# Side-chain chemistry of a minibinder for a coiled coil domain-containing protein

The helices of this target, a coiled coil domain-containing protein, present aromatic and aliphatic side chains among lysines, glutamates and glutamines. A binder must cover the greasy surface without leaving nearby polar groups deprived of both water and a partner. All structures and binding effects here are computed, not measured.

Target sequence: MNRDDYVEKMKAKLDEWNAEIDKLQAQAKDAEEETKAKYEAQLAEMRKQRDEAHAKMKEAQSATDAAWDDMQKGIQDAWENISDSFQKAWKRFQ

Starting binder, 87 residues in three helices: SIEEQNKELKEDVRALIKESRKQLKELKKVASPKAVKAHKKALKIGKKMRRKARKEKNPKKKRQKLLDTKTFLFPLNMPAEMVLEAN

Each trial edits the running best, initially the starting binder. Edited residues belong to the binder, and their contact partners to the target.

## 1. A35→I and T71→M

A35 in helix 2 rests on target W79, while T71 in helix 3 lies among L24, Y39, Q42 and F93. Under these edits, predicted binding is far better, and both are carried forward.

I35 additionally reaches E80. M71 adds L43 and a backbone hydrogen bond with Q42, and binder F74 gains L24. The larger nonpolar side chains probably fill space more completely, though their contributions cannot be separated.

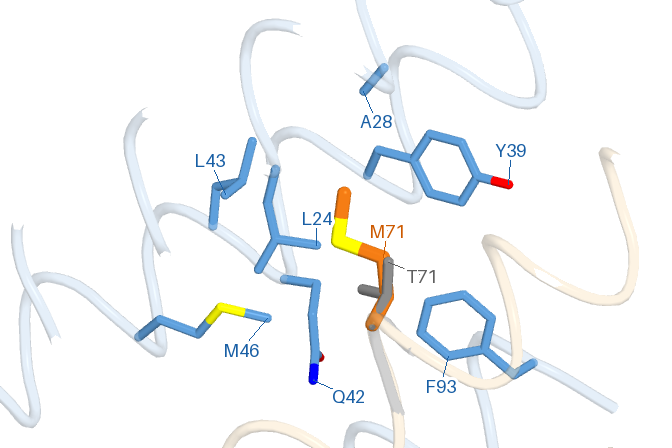
T71→M with target L24, Y39, Q42, L43 and F93, showing the old side chain in gray, the new in orange and target residues in blue. Dashes in these pictures mark polar contacts in a single prediction; a bond that most other predictions lack is treated as absent in the text.

## 2. M71→I and F74→K

M71 reaches target L43, and F74, a turn along helix 3, covers W17, E20, L24 and M46. In the presence of these edits, modelled binding appears greatly diminished, and neither is kept.

I71 loses L43, and K74 loses W17. Shorter reach, a charge beside nonpolar residues, or both may be responsible.

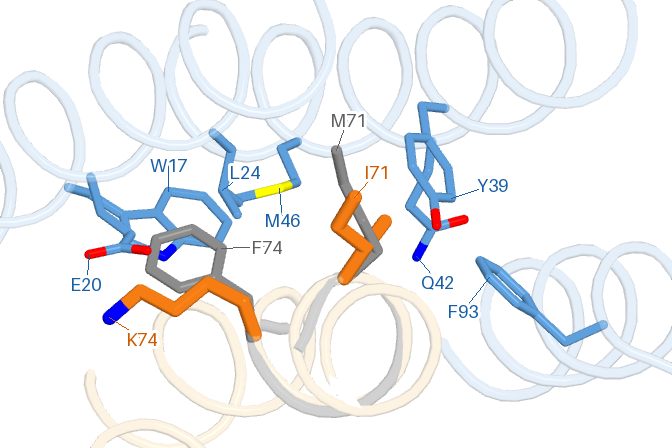
M71→I and F74→K with target W17, E20, L24, Y39 and M46.

## 3. E8→Q and D68→W

E8 in helix 1 forms a salt bridge with target K23. D68 in helix 3 forms one with K38, hydrogen-bonds to Y39 and touches F93. Relative to the running best, the variant is predicted to bind far worse and is dropped.

Q8 only grazes K23. W68 spreads across K38, Y39, Q42, R92 and F93 without the aspartate's polar bonds. The added surface apparently cannot compensate for the lost charge pairing.

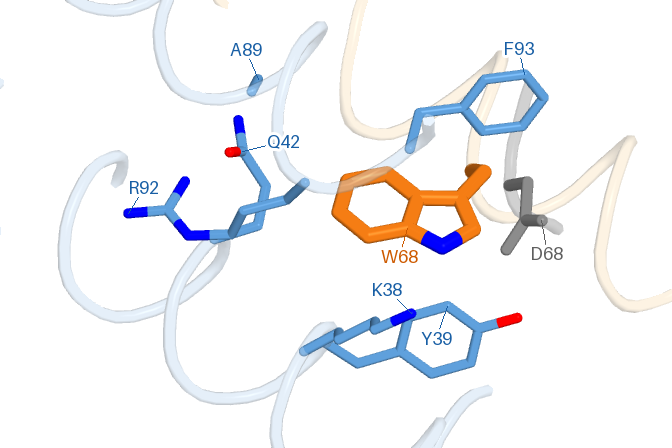
D68→W with target K38, Y39, Q42, R92 and F93.

## 4. D12→W and A86→V

D12 in helix 1 pairs with target K23, and A86, ending helix 3, has a backbone hydrogen bond with Q72. Under these edits, predicted binding is worse, so the running best stands.

W12 lies against E20, and V86 meets Y6, Q72 and I75. The salt bridge and hydrogen bond disappear, which may outweigh the new packing.

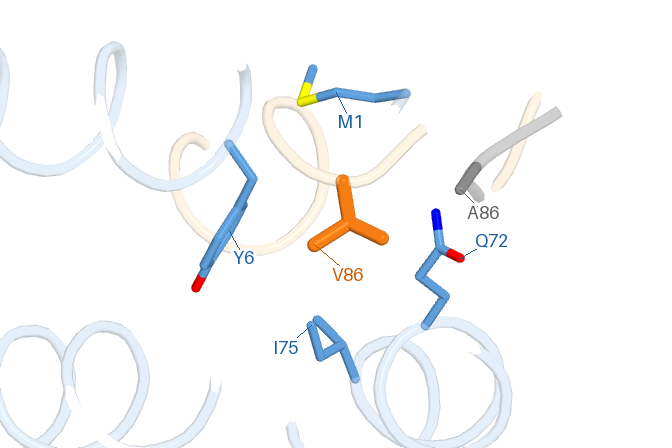
A86→V with target M1, Y6, Q72 and I75, the old binder overlaid on the new pose.

## 5. L67→E and F74→Y

In helix 3, L67 contacts target Q27, A28 and Y39, and F74 covers W17, E20, L24 and M46. With both edits present, computed binding appears sharply diminished, and neither is kept.

The complex cannot be modelled reliably, so no contacts explain the result. Burying a carboxylate or hydroxyl in place of hydrocarbon is one possible cost.

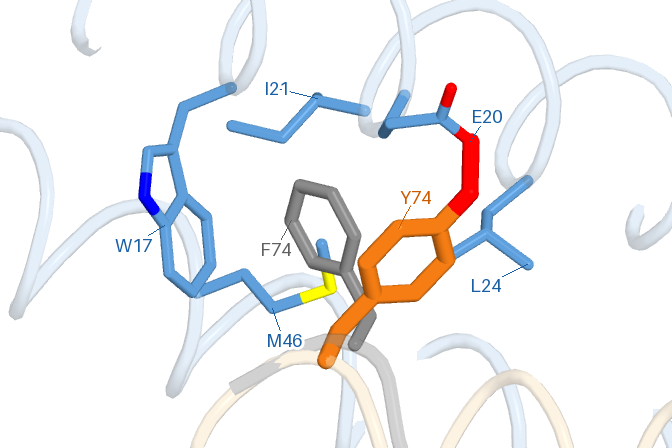
F74→Y with target W17, E20, I21, L24 and M46.

## 6. R63→N and M71→W

R63 in helix 3 hydrogen-bonds to the backbone of target Q27, and M71 sits among L24, Y39, Q42, L43 and F93. Relative to the running best, the variant is expected to bind far worse and is dropped.

N63 makes no lasting contact, and binder K70 also loses its bond to Q27. W71 gains M46 but leaves Y39, L43 and F93, suggesting that the rigid indole fits the methionine's pocket poorly.

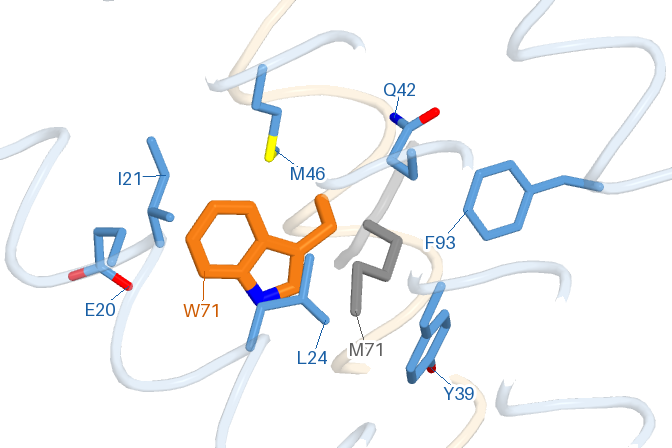
M71→W with target L24, Y39, Q42, M46 and F93.

## 7. M71→N and P75→M

M71 occupies that same pocket, and P75, a turn away, touches target M46 and F86. Under these edits, modelled binding is worse, and neither is kept.

N71 hydrogen-bonds to Q42 and touches M46 but gives up L24, Y39, L43 and F93. M75 adds E45. A short amide probably leaves the pocket underfilled, although replacing the proline may also contribute.

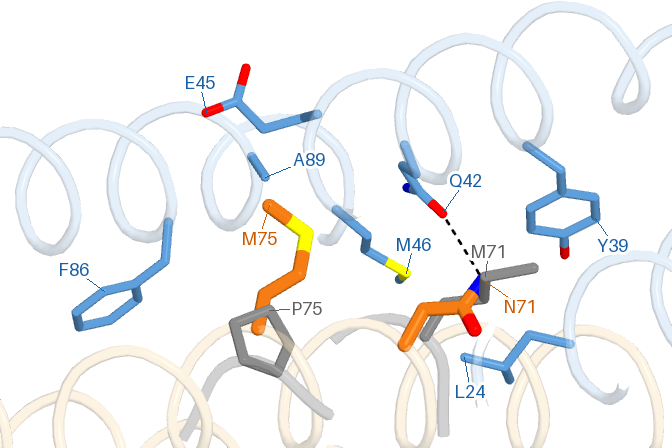
M71→N and P75→M with target L24, Y39, Q42, E45, M46 and F86.

## 8. D68→V and V83→L

D68 bonds to target K38 and Y39, while V83, late in helix 3, rests on W79. In the presence of these edits, predicted binding appears greatly diminished, and the running best stands.

L83 adds I75 and Q76. V68 touches Y39 and F93 but cannot make the polar bonds, and binder M71 loses F93. The same losses occur in trial 3, making removal of the aspartate a likely cause.

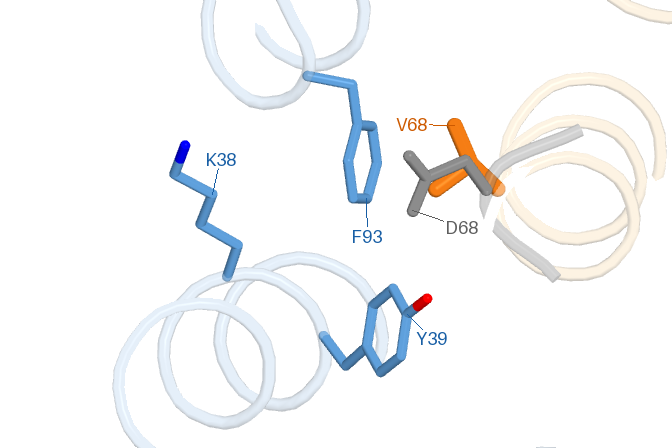
D68→V with target K38, Y39 and F93.

## 9. K70→W and M78→V

In helix 3, K70 touches target L24 and hydrogen-bonds to Q27, near the like charge of K23. M78 contacts W17 and I82. Relative to the running best, the variant is predicted to bind far worse and is dropped.

No dependable binding arrangement emerges, leaving the cause unresolved. Any relief of charge repulsion may be outweighed by tryptophan's bulk or valine's short reach.

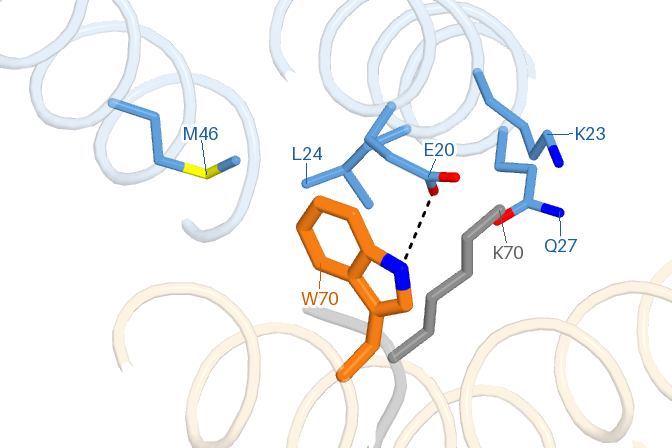
K70→W with target E20, K23, L24, Q27 and M46.

## 10. M71→I and A86→S

M71 reaches target L43 and has a backbone hydrogen bond with Q42, as A86 does with Q72. Under these edits, computed binding is far worse, and neither is kept.

I71 loses L43 and its hydrogen bond, and S86 has no persistent partner. As in trial 2, branched isoleucine seems a poor substitute for flexible methionine, though neither trial isolates it.

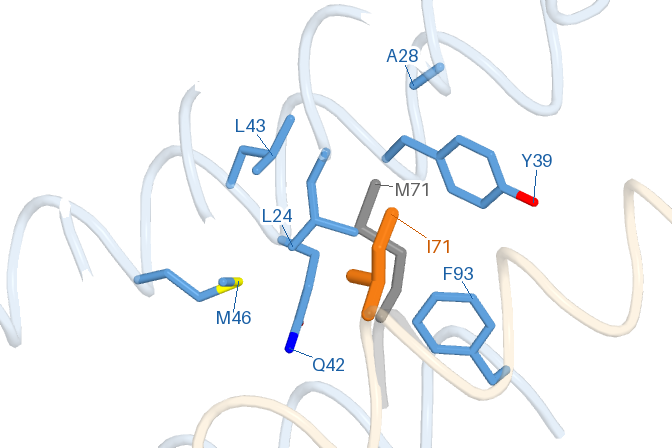
M71→I with target L24, Y39, Q42, L43 and F93.

## 11. P79→A and N87→Q

P79 in helix 3 touches target K13, and terminal N87 brushes M1. In the presence of these edits, predicted binding appears enhanced, and both are carried forward.

A79 lies against target W79, I82 and F86, while Q87 only skims M1 and Q76. Replacing proline restores a backbone amide hydrogen and may let the helix settle onto this nonpolar patch, although a contribution from Q87 cannot be excluded.

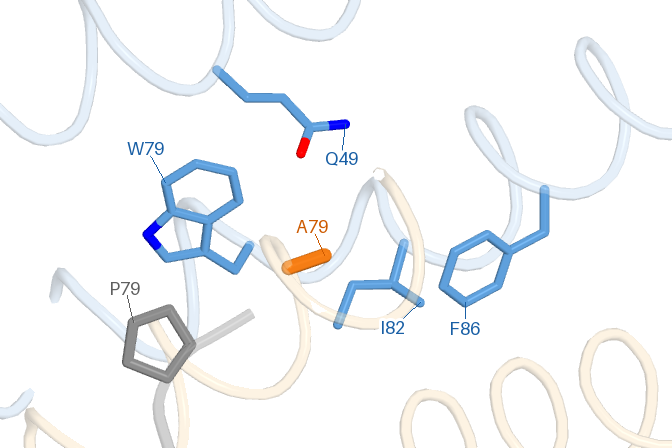
P79→A with target Q49, W79, I82 and F86, the old binder overlaid on the new pose.

## 12. Q5→E and P75→M

Q5 in helix 1 has no stable partner, and P75 now touches only target M46. Relative to the running best, the variant is expected to bind worse and is dropped.

E5 remains unengaged and M75 adds F86, while binder M71 gains M46 but loses its backbone hydrogen bond with Q42. These mixed changes do not clearly explain the result. Together with trial 7, they hint that compact proline suits position 75 better.

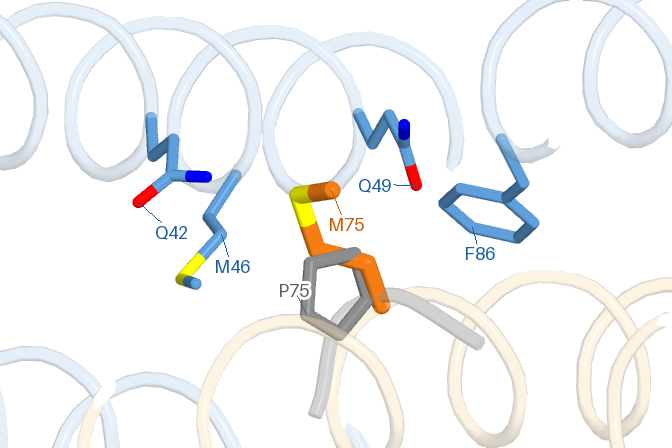
P75→M with target Q42, M46, Q49 and F86.

## 13. I45→D and M82→L

I45 in helix 2 rests on target W90, and M82 in helix 3 contacts W17, A53 and W79. Under these edits, predicted binding is essentially unaffected, and the running best stands.

D45 disengages and L82 retains only W17. Other contacts shift, with binder M71 picking up W90 and binder P75 gaining F86, which may offset the losses.

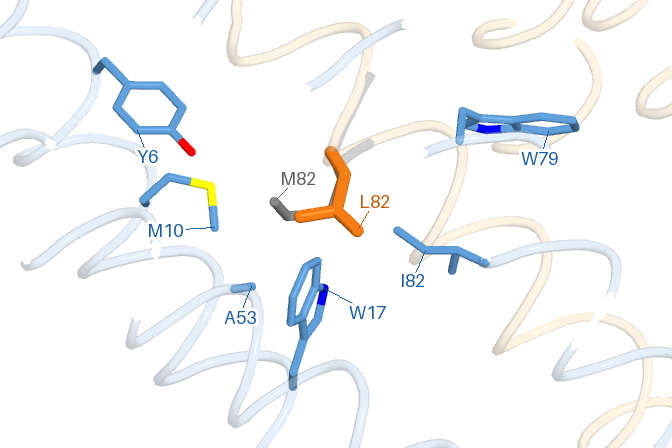
M82→L with target M10, W17, A53 and W79.

## 14. D68→A and M71→A

D68 bonds to target K38 and Y39, and M71 contacts L24, Y39, L43 and F93. With both edits present, modelled binding appears diminished, and neither is kept.

A68 retains only F93, and A71 no longer reaches L24 or L43. Methyl groups supply neither charge pairing nor depth, which probably accounts for the decline.

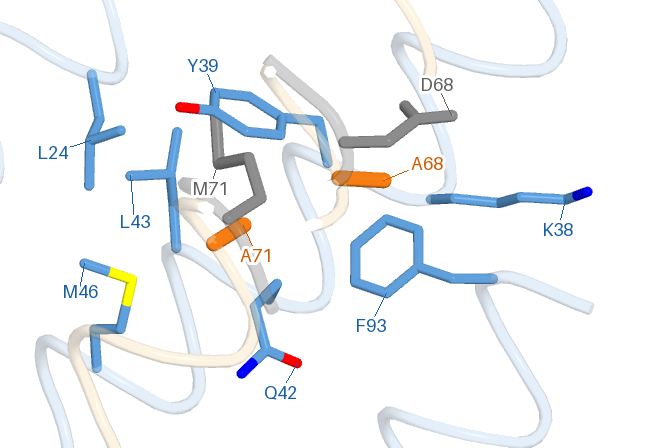
D68→A and M71→A with target L24, K38, Y39, L43 and F93.

## 15. F74→I and M82→L

F74 covers target W17, E20, L24 and M46, and M82 touches W17, A53 and W79. Relative to the running best, the variant is predicted to bind about the same and is not adopted.

I74 loses only W17, and L82 exchanges W79 for M10. Considered alongside the lysine and tyrosine variants, this suggests that nonpolar character matters more than aromaticity at position 74.

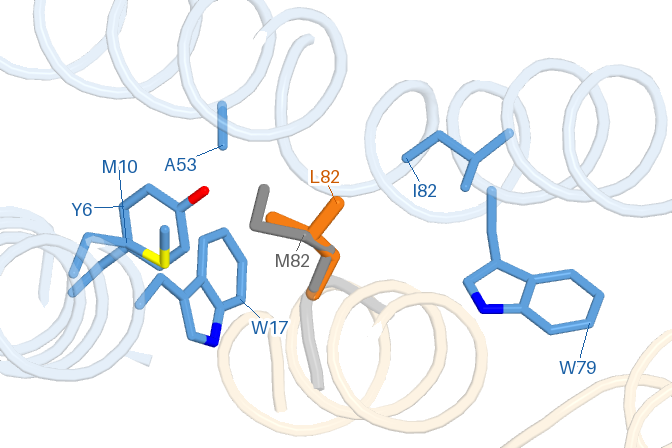
M82→L with target M10, W17, A53 and W79.

## 16. M82→V and E85→L

M82 contacts target W17, A53 and W79, and E85, late in helix 3, lies against Y6, K9 and M10. Under these edits, predicted binding is better, and both are carried forward.

V82 keeps only W17, L85 retains the glutamate's neighbors, and binder E81 loses a salt bridge with K13. Leucine plausibly suits the ring of Y6 and the thioether of M10 better than a carboxylate does, though neither edit is tested alone.

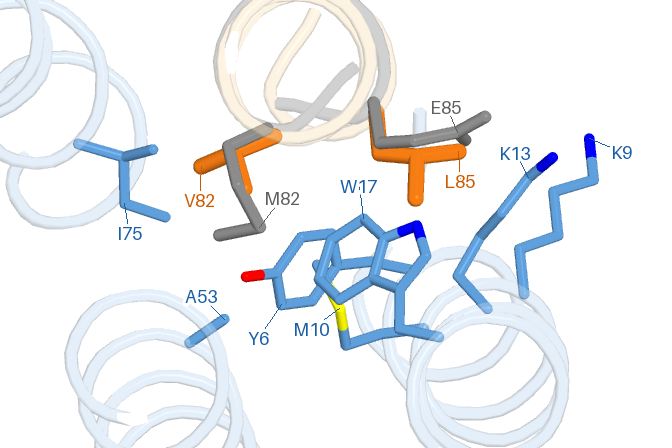
M82→V and E85→L with target Y6, K9, M10, W17 and A53.

## The final design and what the target favors

The best design overall carries A35→I, T71→M, P79→A, M82→V, E85→L and N87→Q, and is predicted to bind far better than the start.

Final sequence: SIEEQNKELKEDVRALIKESRKQLKELKKVASPKIVKAHKKALKIGKKMRRKARKEKNPKKKRQKLLDTKMFLFPLNMAAEVVLLAQ

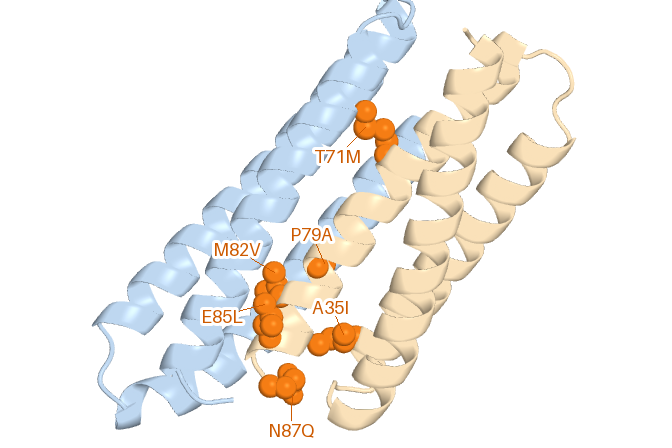
The final complex, with the target pale blue, the binder pale orange and side chains that differ from the start as orange spheres.

Because the edits come in pairs, preferences at single positions are inferences. The predictions favor a nonpolar face on binder helix 3, with side chains sized to each site. Position 71 suits a long, flexible methionine among target L24, Y39, L43 and F93, and position 74 accepts phenylalanine or isoleucine. Compact binder P75 and A79 suit the surface around target F86, and binder L85 suits target Y6 and M10. Binder L67 and M78 extend this face, I35 supports it from helix 2, and position 82 tolerates methionine, leucine or valine.

Around this face, the predictions favor keeping polar partners, most clearly binder D68 with target K38 and Y39, and more tentatively binder E8 and D12 with target K23 and binder R63 and K70 with target Q27. They disfavor trading these bonds for hydrophobic bulk, putting branched, very small, polar or oversized residues at 71, placing methionine at 75, and introducing charge at 67 or 74.